Reshaping a helical minibinder for an ABC system middle component

The site in question mixes greasy and polar chemistry. Leucines, isoleucines and aromatic rings lie beside an arginine, a glutamate and several asparagines, so a binder has to cover nonpolar surface without leaving polar groups short of partners. The target is the middle component of a three-component ABC system from Bacteroidales, possibly a single domain of it.

Target sequence: MIDKYINKLNVNPFWGGLIIQAFHAGYNNKECSLLLHYIILPMVLYGDVRNSLLLINKNTTLTNFVSQNRANLIELQQHIWILRNPTNQALIVLHNKKYIQLKEYVEVIKTIDYNNYNDDMRKYLRAATYLGLMLKKETLLDVFRILKIIP

The binder is a 64-residue miniprotein that meets the site with two helices.

Starting sequence: MEDLEEIAEKIAKILIKEFKKLYKEGKLEALKEFVLAVVKDLAEYTGKNKEAAEELFEKVFFGD

Predicted complex (target, then binder):
Amino acid sequence: MIDKYINKLNVNPFWGGLIIQAFHAGYNNKECSLLLHYIILPMVLYGDVRNSLLLINKNTTLTNFVSQNRANLIELQQHIWILRNPTNQALIVLHNKKYIQLKEYVEVIKTIDYNNYNDDMRKYLRAATYLGLMLKKETLLDVFRILKIIP
Amino acid sequence: MEDLEEIAEKIAKILIKEFKKLYKEGKLEALKEFVLAVVKDLAEYTGKNKEAAEELFEKVFFGD
Repeated sequence: MIDKYINKLNVNPFWGGLIIQAFHAGYNNKECSLLLHYIILPMVLYGDVRNSLLLINKNTTLTNFVSQNRANLIELQQHIWILRNPTNQALIVLHNKKYIQLKEYVEVIKTIDYNNYNDDMRKYLRAATYLGLMLKKETLLDVFRILKIIP
Repeated sequence: MEDLEEIAEKIAKILIKEFKKLYKEGKLEALKEFVLAVVKDLAEYTGKNKEAAEELFEKVFFGD
């Protein structure tokens, strides 16, 4: 299972880009913080957090998610650091494909619908979309404070 | 089409500016180390040294 070996494997930039596009679909805002992109792959690619994301509903707040899933989030900060280059590479791919534009923020141009993908891919892309839906209501500062990452 | 150096520099500048805004709002010291690490990684894409990355960070963060 890929998430057991994520620390030892290069993440494919095209796969990372697709996950980010699924996140953008749920976030549903043409303007998205660039810093916010660095938590997407860590939360989607590691199975424990991904499985927790698949269980949320439209009423789940980020605070509720963290309180209900503390054990699964212990390593999130490490995973953010490990995946910073895969995130950079995914962003470069999306920019080259013109699916985003780099302004004072990430301008979202093209998203994807997880329903159009096979079962294996769909669970990752759905988790990414659900993450976007959950985070759209939060300020960037609150996201980092609630997740207790980096500060 | 932008080359890799141009894209990497755009990403670095946006990250530093976003961090600067967050720093003013909340004093996120540990975020500084993360942002700086990303900027250094991006500099490696273009063959620039880590000191050039640190200089860009300070120029954009302290601005003017």

All structures and effects described here come from computational prediction, and none has been confirmed by experiment. Each round makes one change to the incumbent, the best design so far, and is judged against it.

The first round puts aspartate in place of Glu25, in the binder's first helix, and the calculation disfavors it. Glutamate only grazes the target's Leu141 and Arg145, and the shorter aspartate keeps no lasting contact. The binder's Leu22 also loses the target's Leu141, while its Tyr45 shifts from the target's Asn85 and Asn88 to Gln89. Glutamate's extra reach may help settle this edge, though such faint contacts are thin evidence.

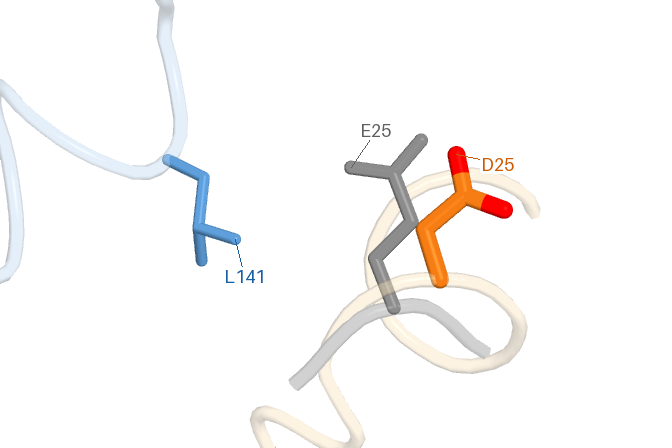
Aspartate in place of Glu25 near the target's Leu141, with the old side chain gray, the new one orange and the target's residues blue. The close-ups each come from a single predicted structure, whose polar contacts are dashed; the description keeps to bonds found in a majority of the models.

Phenylalanine in place of Leu15, midway along the first helix, is predicted to be very harmful. Both side chains lie against the target's Leu34, Leu35 and Tyr38, so the contacts alone do not explain the loss. A flat, rigid ring probably fits this space less well than a branched chain.

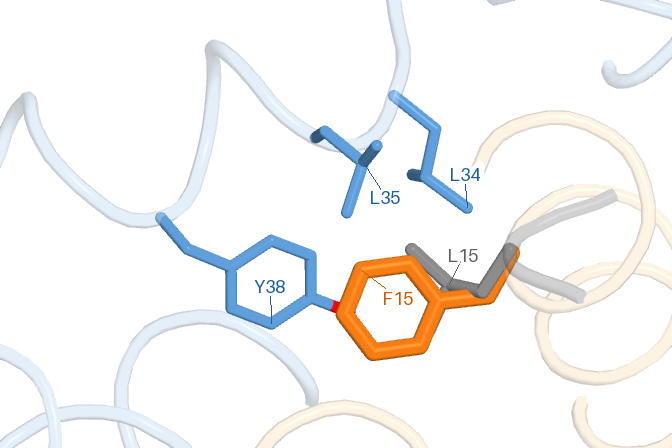
Phenylalanine in place of Leu15, with the target's Leu34, Leu35 and Tyr38.

With tyrosine in place of Leu31, early in the second helix, the modelled interface deteriorates. Leucine rests on the target's Leu35 and Ile150, whereas tyrosine meets Phe144 and Pro151 instead. The binder's Glu18 also loses its nonpolar contact with the target's Leu35. The longer ring seems unable to occupy leucine's spot, and its new neighbors do not compensate.

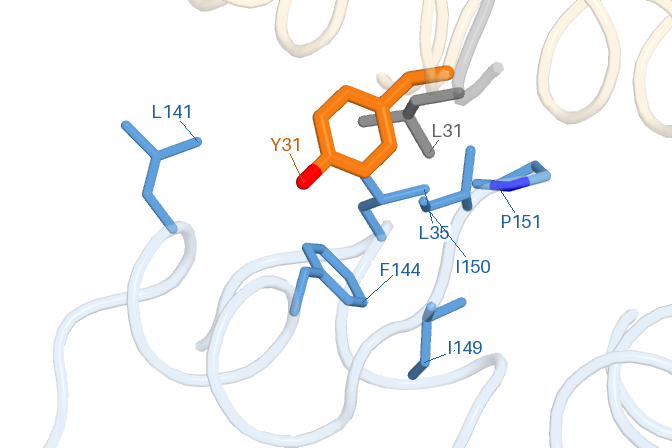
Tyrosine in place of Leu31, among target residues including Leu35, Phe144, Ile150 and Pro151.

Arginine in place of Ile14, in the first helix, is predicted to be tolerated, with no real gain, so the incumbent stays. Isoleucine touches the target's Leu34, Leu102, Lys103 and Glu104. Arginine keeps Leu102 and Lys103 and hydrogen bonds to their backbone. The new polar bonds plausibly offset the nonpolar contact given up.

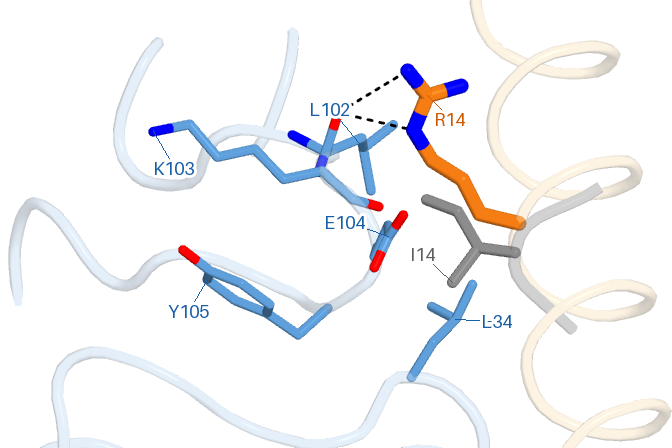
Arginine in place of Ile14, with the target's Leu34 and its Leu102 to Tyr105 stretch.

The next change, valine in place of Phe34 in the second helix, is expected to reduce affinity sharply. The phenyl ring nestles among the target's Tyr38, Ile80, Trp81, Arg84 and Ile150, while valine reaches only Ile150 and Pro151. Although valine is also hydrophobic, it appears far too small to fill this hollow.

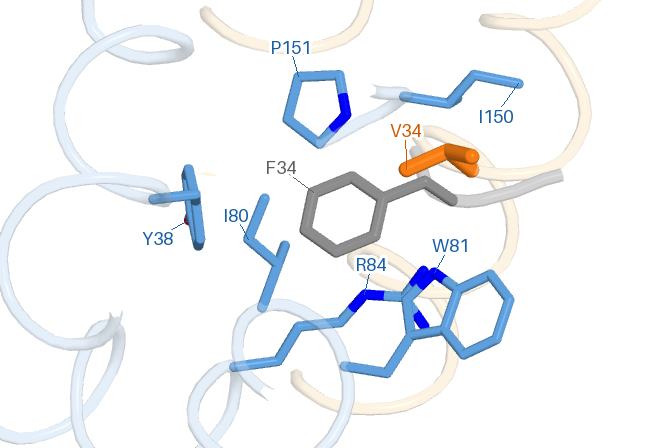
Valine in place of Phe34, with the target's Tyr38, Ile80, Trp81, Arg84, Ile150 and Pro151.

Tyrosine in place of Ile7, early in the first helix, is disfavored by the calculation. It retains isoleucine's contacts with the target's Ile92 and His95, adds Leu102, and hydrogen bonds to the backbone of Leu91 and Ile92. However, the binder's Glu2 loses its hydrogen bond to the target's His95, and its Leu4 parts from the target's Ile92. The ring may win its own contacts by displacing the start of the binder chain.

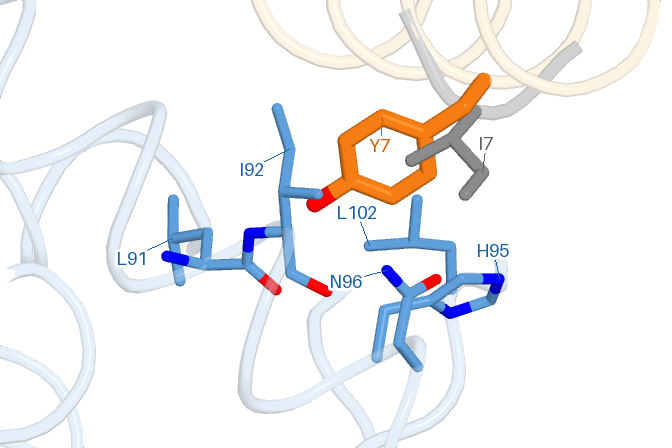
Tyrosine in place of Ile7, near the target's Leu91, Ile92, His95 and Leu102.

The modelled interface deteriorates badly with phenylalanine in place of Val38, in the second helix. Either residue touches the target's Tyr38 and Arg84, but with the ring present, the binder's Phe34 loses both of those partners. The added bulk probably crowds out its neighbor one helical turn away.

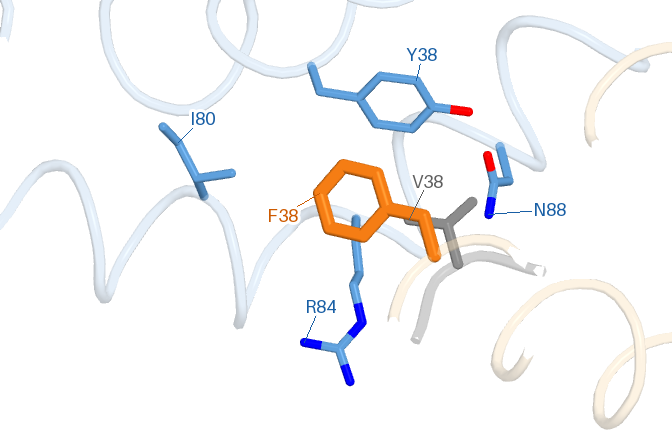
Phenylalanine in place of Val38, with the target's Tyr38, Ile80, Arg84 and Asn88.

Phenylalanine in place of Leu22, late in the first helix, is predicted to be damaging. Leucine sits against the target's Leu140, Leu141 and Phe144. The ring keeps both leucines but exchanges Phe144 for Leu35. The surroundings remain nonpolar, so a poorer match of shape is the likely cause.

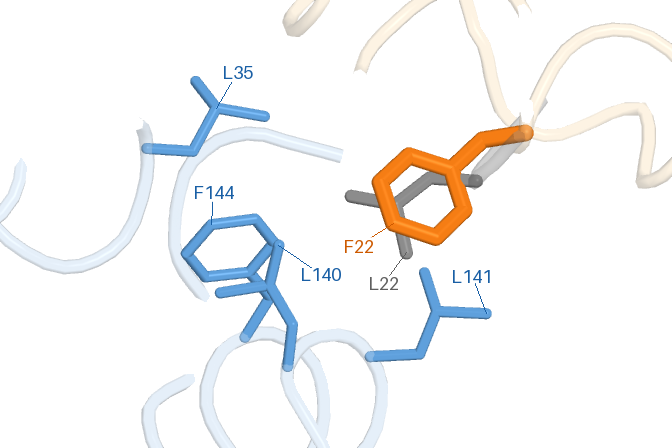
Phenylalanine in place of Leu22, with the target's Leu35, Leu140, Leu141 and Phe144.

Leucine in place of Tyr45, late in the second helix, is predicted to be advantageous, and this design becomes the incumbent. Tyrosine hydrogen bonds to the target's Asn85 and leans on Asn88 and Ile92, while leucine merely brushes Gln89 and Ile92. The contacts do not account for the gain. Tyrosine's hold came and went in earlier rounds, so it may have been worth little, and leucine generally suits a helix better.

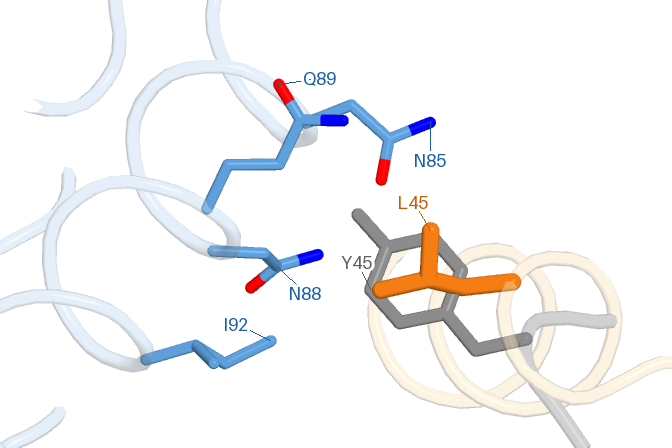
Leucine in place of Tyr45, near the target's Asn85, Asn88, Gln89 and Ile92.

Arginine in place of Lys10, in the first helix, leaves the modelled interface about as good as before and is not kept. Both residues lie against the target's Leu102. Each carries its positive charge on a long hydrocarbon stem, which presumably serves equally well against a leucine.

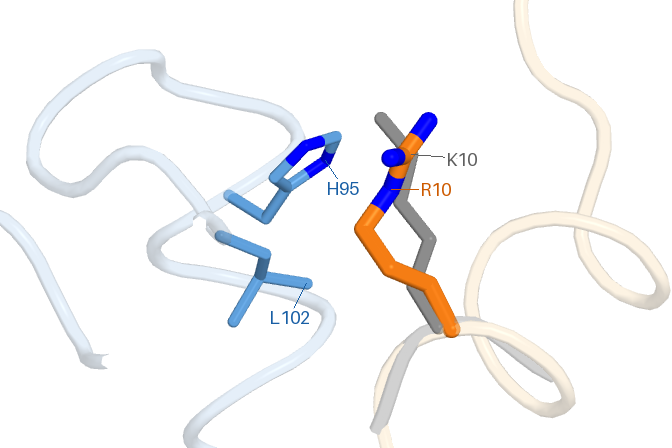
Arginine in place of Lys10, near the target's His95 and Leu102.

Asparagine in place of Lys17, further along that helix, is predicted to be harmless but no improvement, and lysine stays. Lysine forms a salt bridge with the target's Glu104, whereas asparagine finds no consistent partner. That ion pair seems to contribute little, as is common where water competes for the charges.

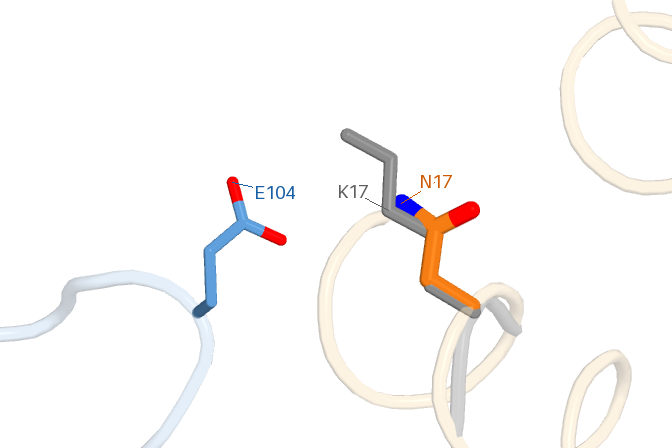
Asparagine in place of Lys17, with the target's Glu104.

Asparagine in place of Asp41, in the second helix, is expected to reduce affinity. Aspartate makes a salt bridge with the target's Arg84 and touches Asn85, and asparagine keeps only a hydrogen bond to Arg84. Because the two side chains are nearly the same shape, the charge is the likely difference. Unlike the previous ion pair, this one adjoins the nonpolar cluster around the binder's Phe34 and Val38, which may shelter it from water.

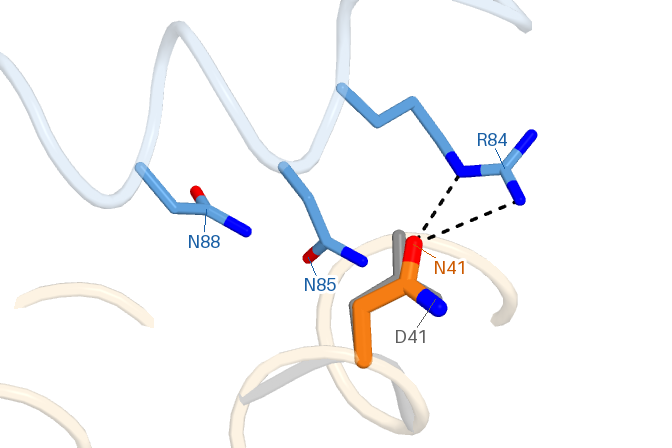
Asparagine in place of Asp41, with the target's Arg84, Asn85 and Asn88.

The calculation strongly disfavors tryptophan in place of Leu15. Leucine's seat against the target's Leu34, Leu35 and Tyr38 gives way to a complex too uncertain for contacts to be read. The double ring may simply be too large to fit.

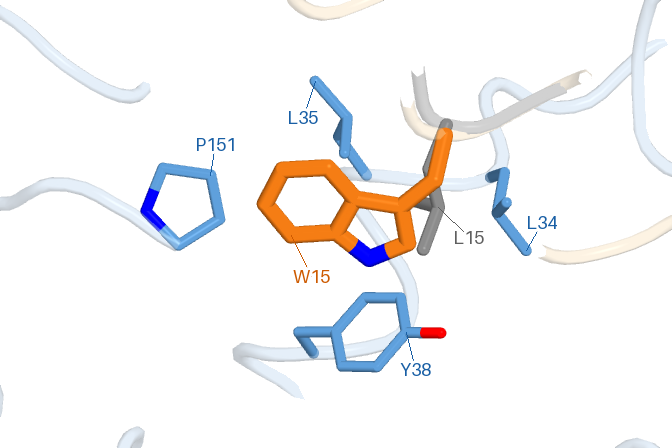
Tryptophan in place of Leu15, with the target's Leu34, Leu35, Tyr38 and Pro151.

Phenylalanine in place of Leu15, now tried in the binder carrying Leu45, is again predicted to be very harmful. The ring meets the target's Leu34, Leu35 and Tyr38 as leucine does, and the binder's Leu22 loses the target's Phe144. The same result in two backgrounds suggests a problem of local fit.

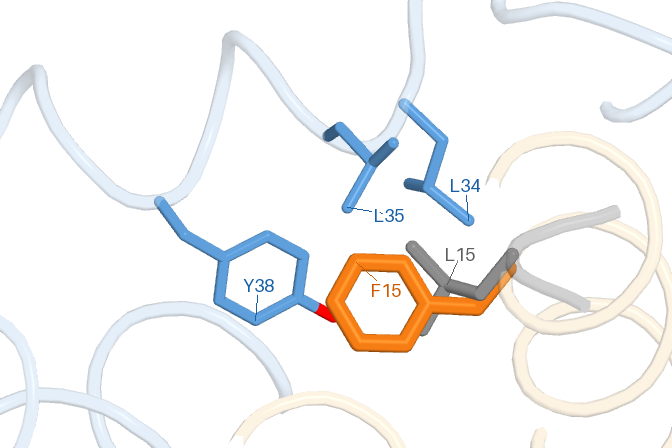
Phenylalanine in place of Leu15, beside the target's Leu34, Leu35 and Tyr38.

Histidine in place of Leu4, at the start of the first helix, is predicted to be tolerated without benefit, and the incumbent stands. Both residues touch the target's Ile92. Elsewhere the binder's Glu18 and Leu22 lose nonpolar contacts with the target's Leu34 and Phe144, respectively, at no evident cost. This peripheral position appears to accept a more polar side chain.

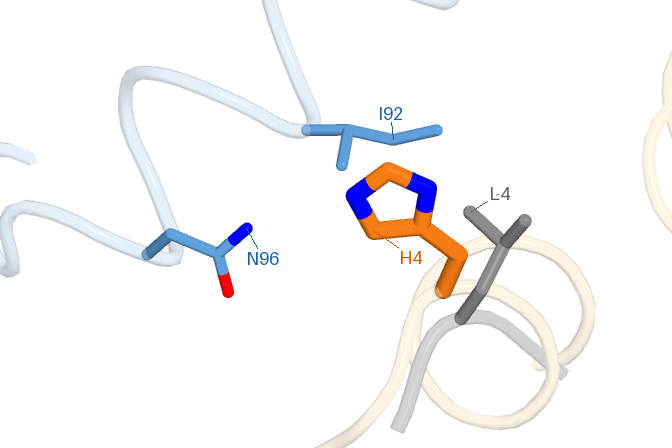
Histidine in place of Leu4, near the target's Ile92 and Asn96.

With phenylalanine in place of Leu42, in the second helix, the modelled interface deteriorates. Leucine touches the target's Asn88, and the ring keeps that contact while adding Ile92. The contacts offer no explanation, though the extra bulk may sit awkwardly beside a polar residue.

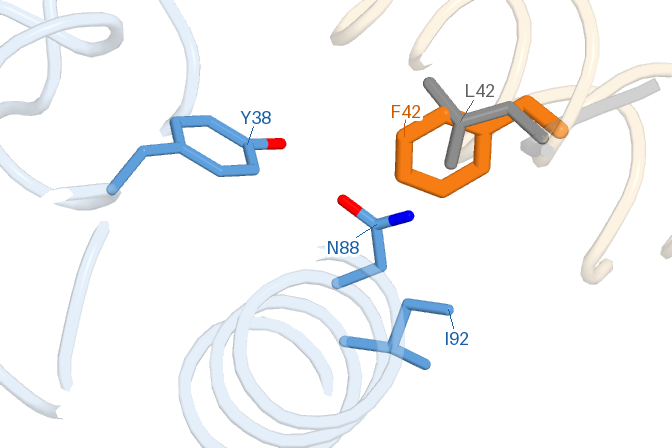
Phenylalanine in place of Leu42, with the target's Tyr38, Asn88 and Ile92.

Glycine in place of Leu15 is expected to reduce affinity greatly. Without a side chain, the position loses the target's Tyr38 and only skims Leu34 and Leu35. The second helix shifts too: the binder's Phe34 and Ala37 lose the target's Trp81, and its Val38 loses the target's Arg84. Glycine probably leaves a cavity and loosens the helix, so too little volume seems as costly here as too much.

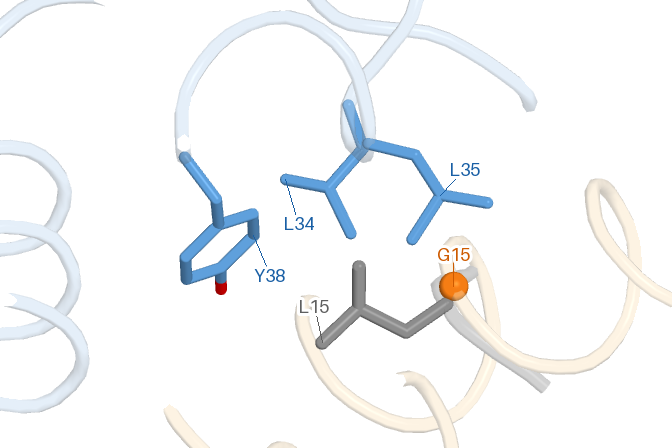
Glycine in place of Leu15, with the target's Leu34, Leu35 and Tyr38.

Tyrosine in place of Leu15 is predicted to be severely damaging. It keeps leucine's partners on the target and also reaches Pro151, hydrogen bonding to its backbone. Meanwhile the binder's Leu31 loses the target's Leu35, and its Phe34 loses the target's Tyr38 and Ile80. The ring seems to intrude on these neighbors. Together, the variants at this position point to a space closely matched to leucine's size and shape.

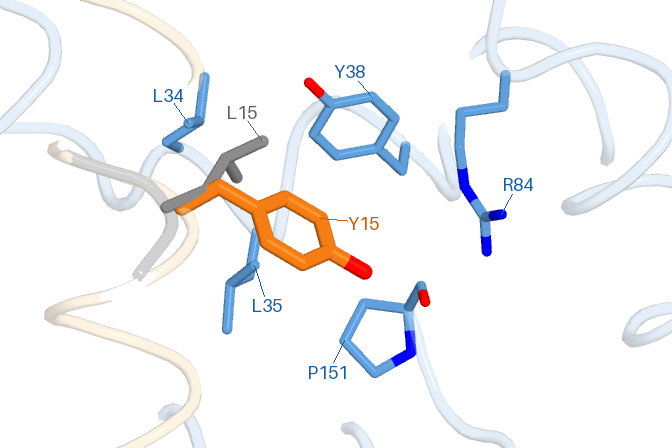
Tyrosine in place of Leu15, among the target's Leu34, Leu35, Tyr38, Arg84 and Pro151.

Aspartate in place of Glu29, at the start of the second helix, is favored by the calculation and is carried forward. Neither residue stays in touch with the target. The binder's adjacent Leu28 gains contact with the target's Pro151, while its Leu22 loses the target's Phe144. The effect is presumably indirect: aspartate often stabilizes the beginning of a helix and may reposition the preceding loop.

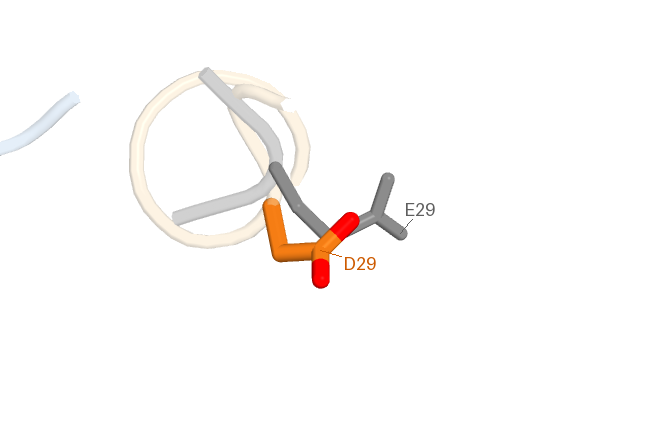
Aspartate in place of Glu29, with no target residue close enough to be drawn.

The best design overall therefore carries two changes, leucine in place of Tyr45 and aspartate in place of Glu29. The calculation favors it over the starting design by a wide margin and models its interface with confidence.

Final sequence: MEDLEEIAEKIAKILIKEFKKLYKEGKLDALKEFVLAVVKDLAELTGKNKEAAEELFEKVFFGD

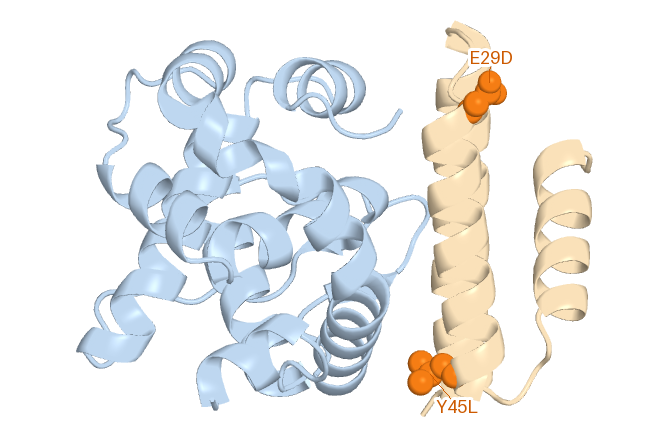
The final complex, with the target pale blue, the binder pale orange and the side chains that differ from the start as orange spheres.

For this target, the predictions favor a closely fitted nonpolar core. On the binder, that means leucine at position 15 against the target's Leu34, Leu35 and Tyr38, a large ring at 34 in the hollow by the target's Ile80 and Trp81, and a compact valine beside it at 38. Around this core they favor aliphatic side chains at binder positions 7, 22, 31 and 42, and a negative charge at 41 to pair with the target's Arg84. At the margins they prefer leucine to tyrosine at 45, aspartate to glutamate at 29, and glutamate to aspartate at 25. Binder positions 4, 10, 14 and 17 each accept the alternative tried.

The predictions argue against shrinking the side chains at 15 or 34, neutralizing 41, and putting aromatic rings where aliphatic residues already fit. An added contact or hydrogen bond is not enough to make the modelled interface better, especially when it comes at the expense of neighboring residues.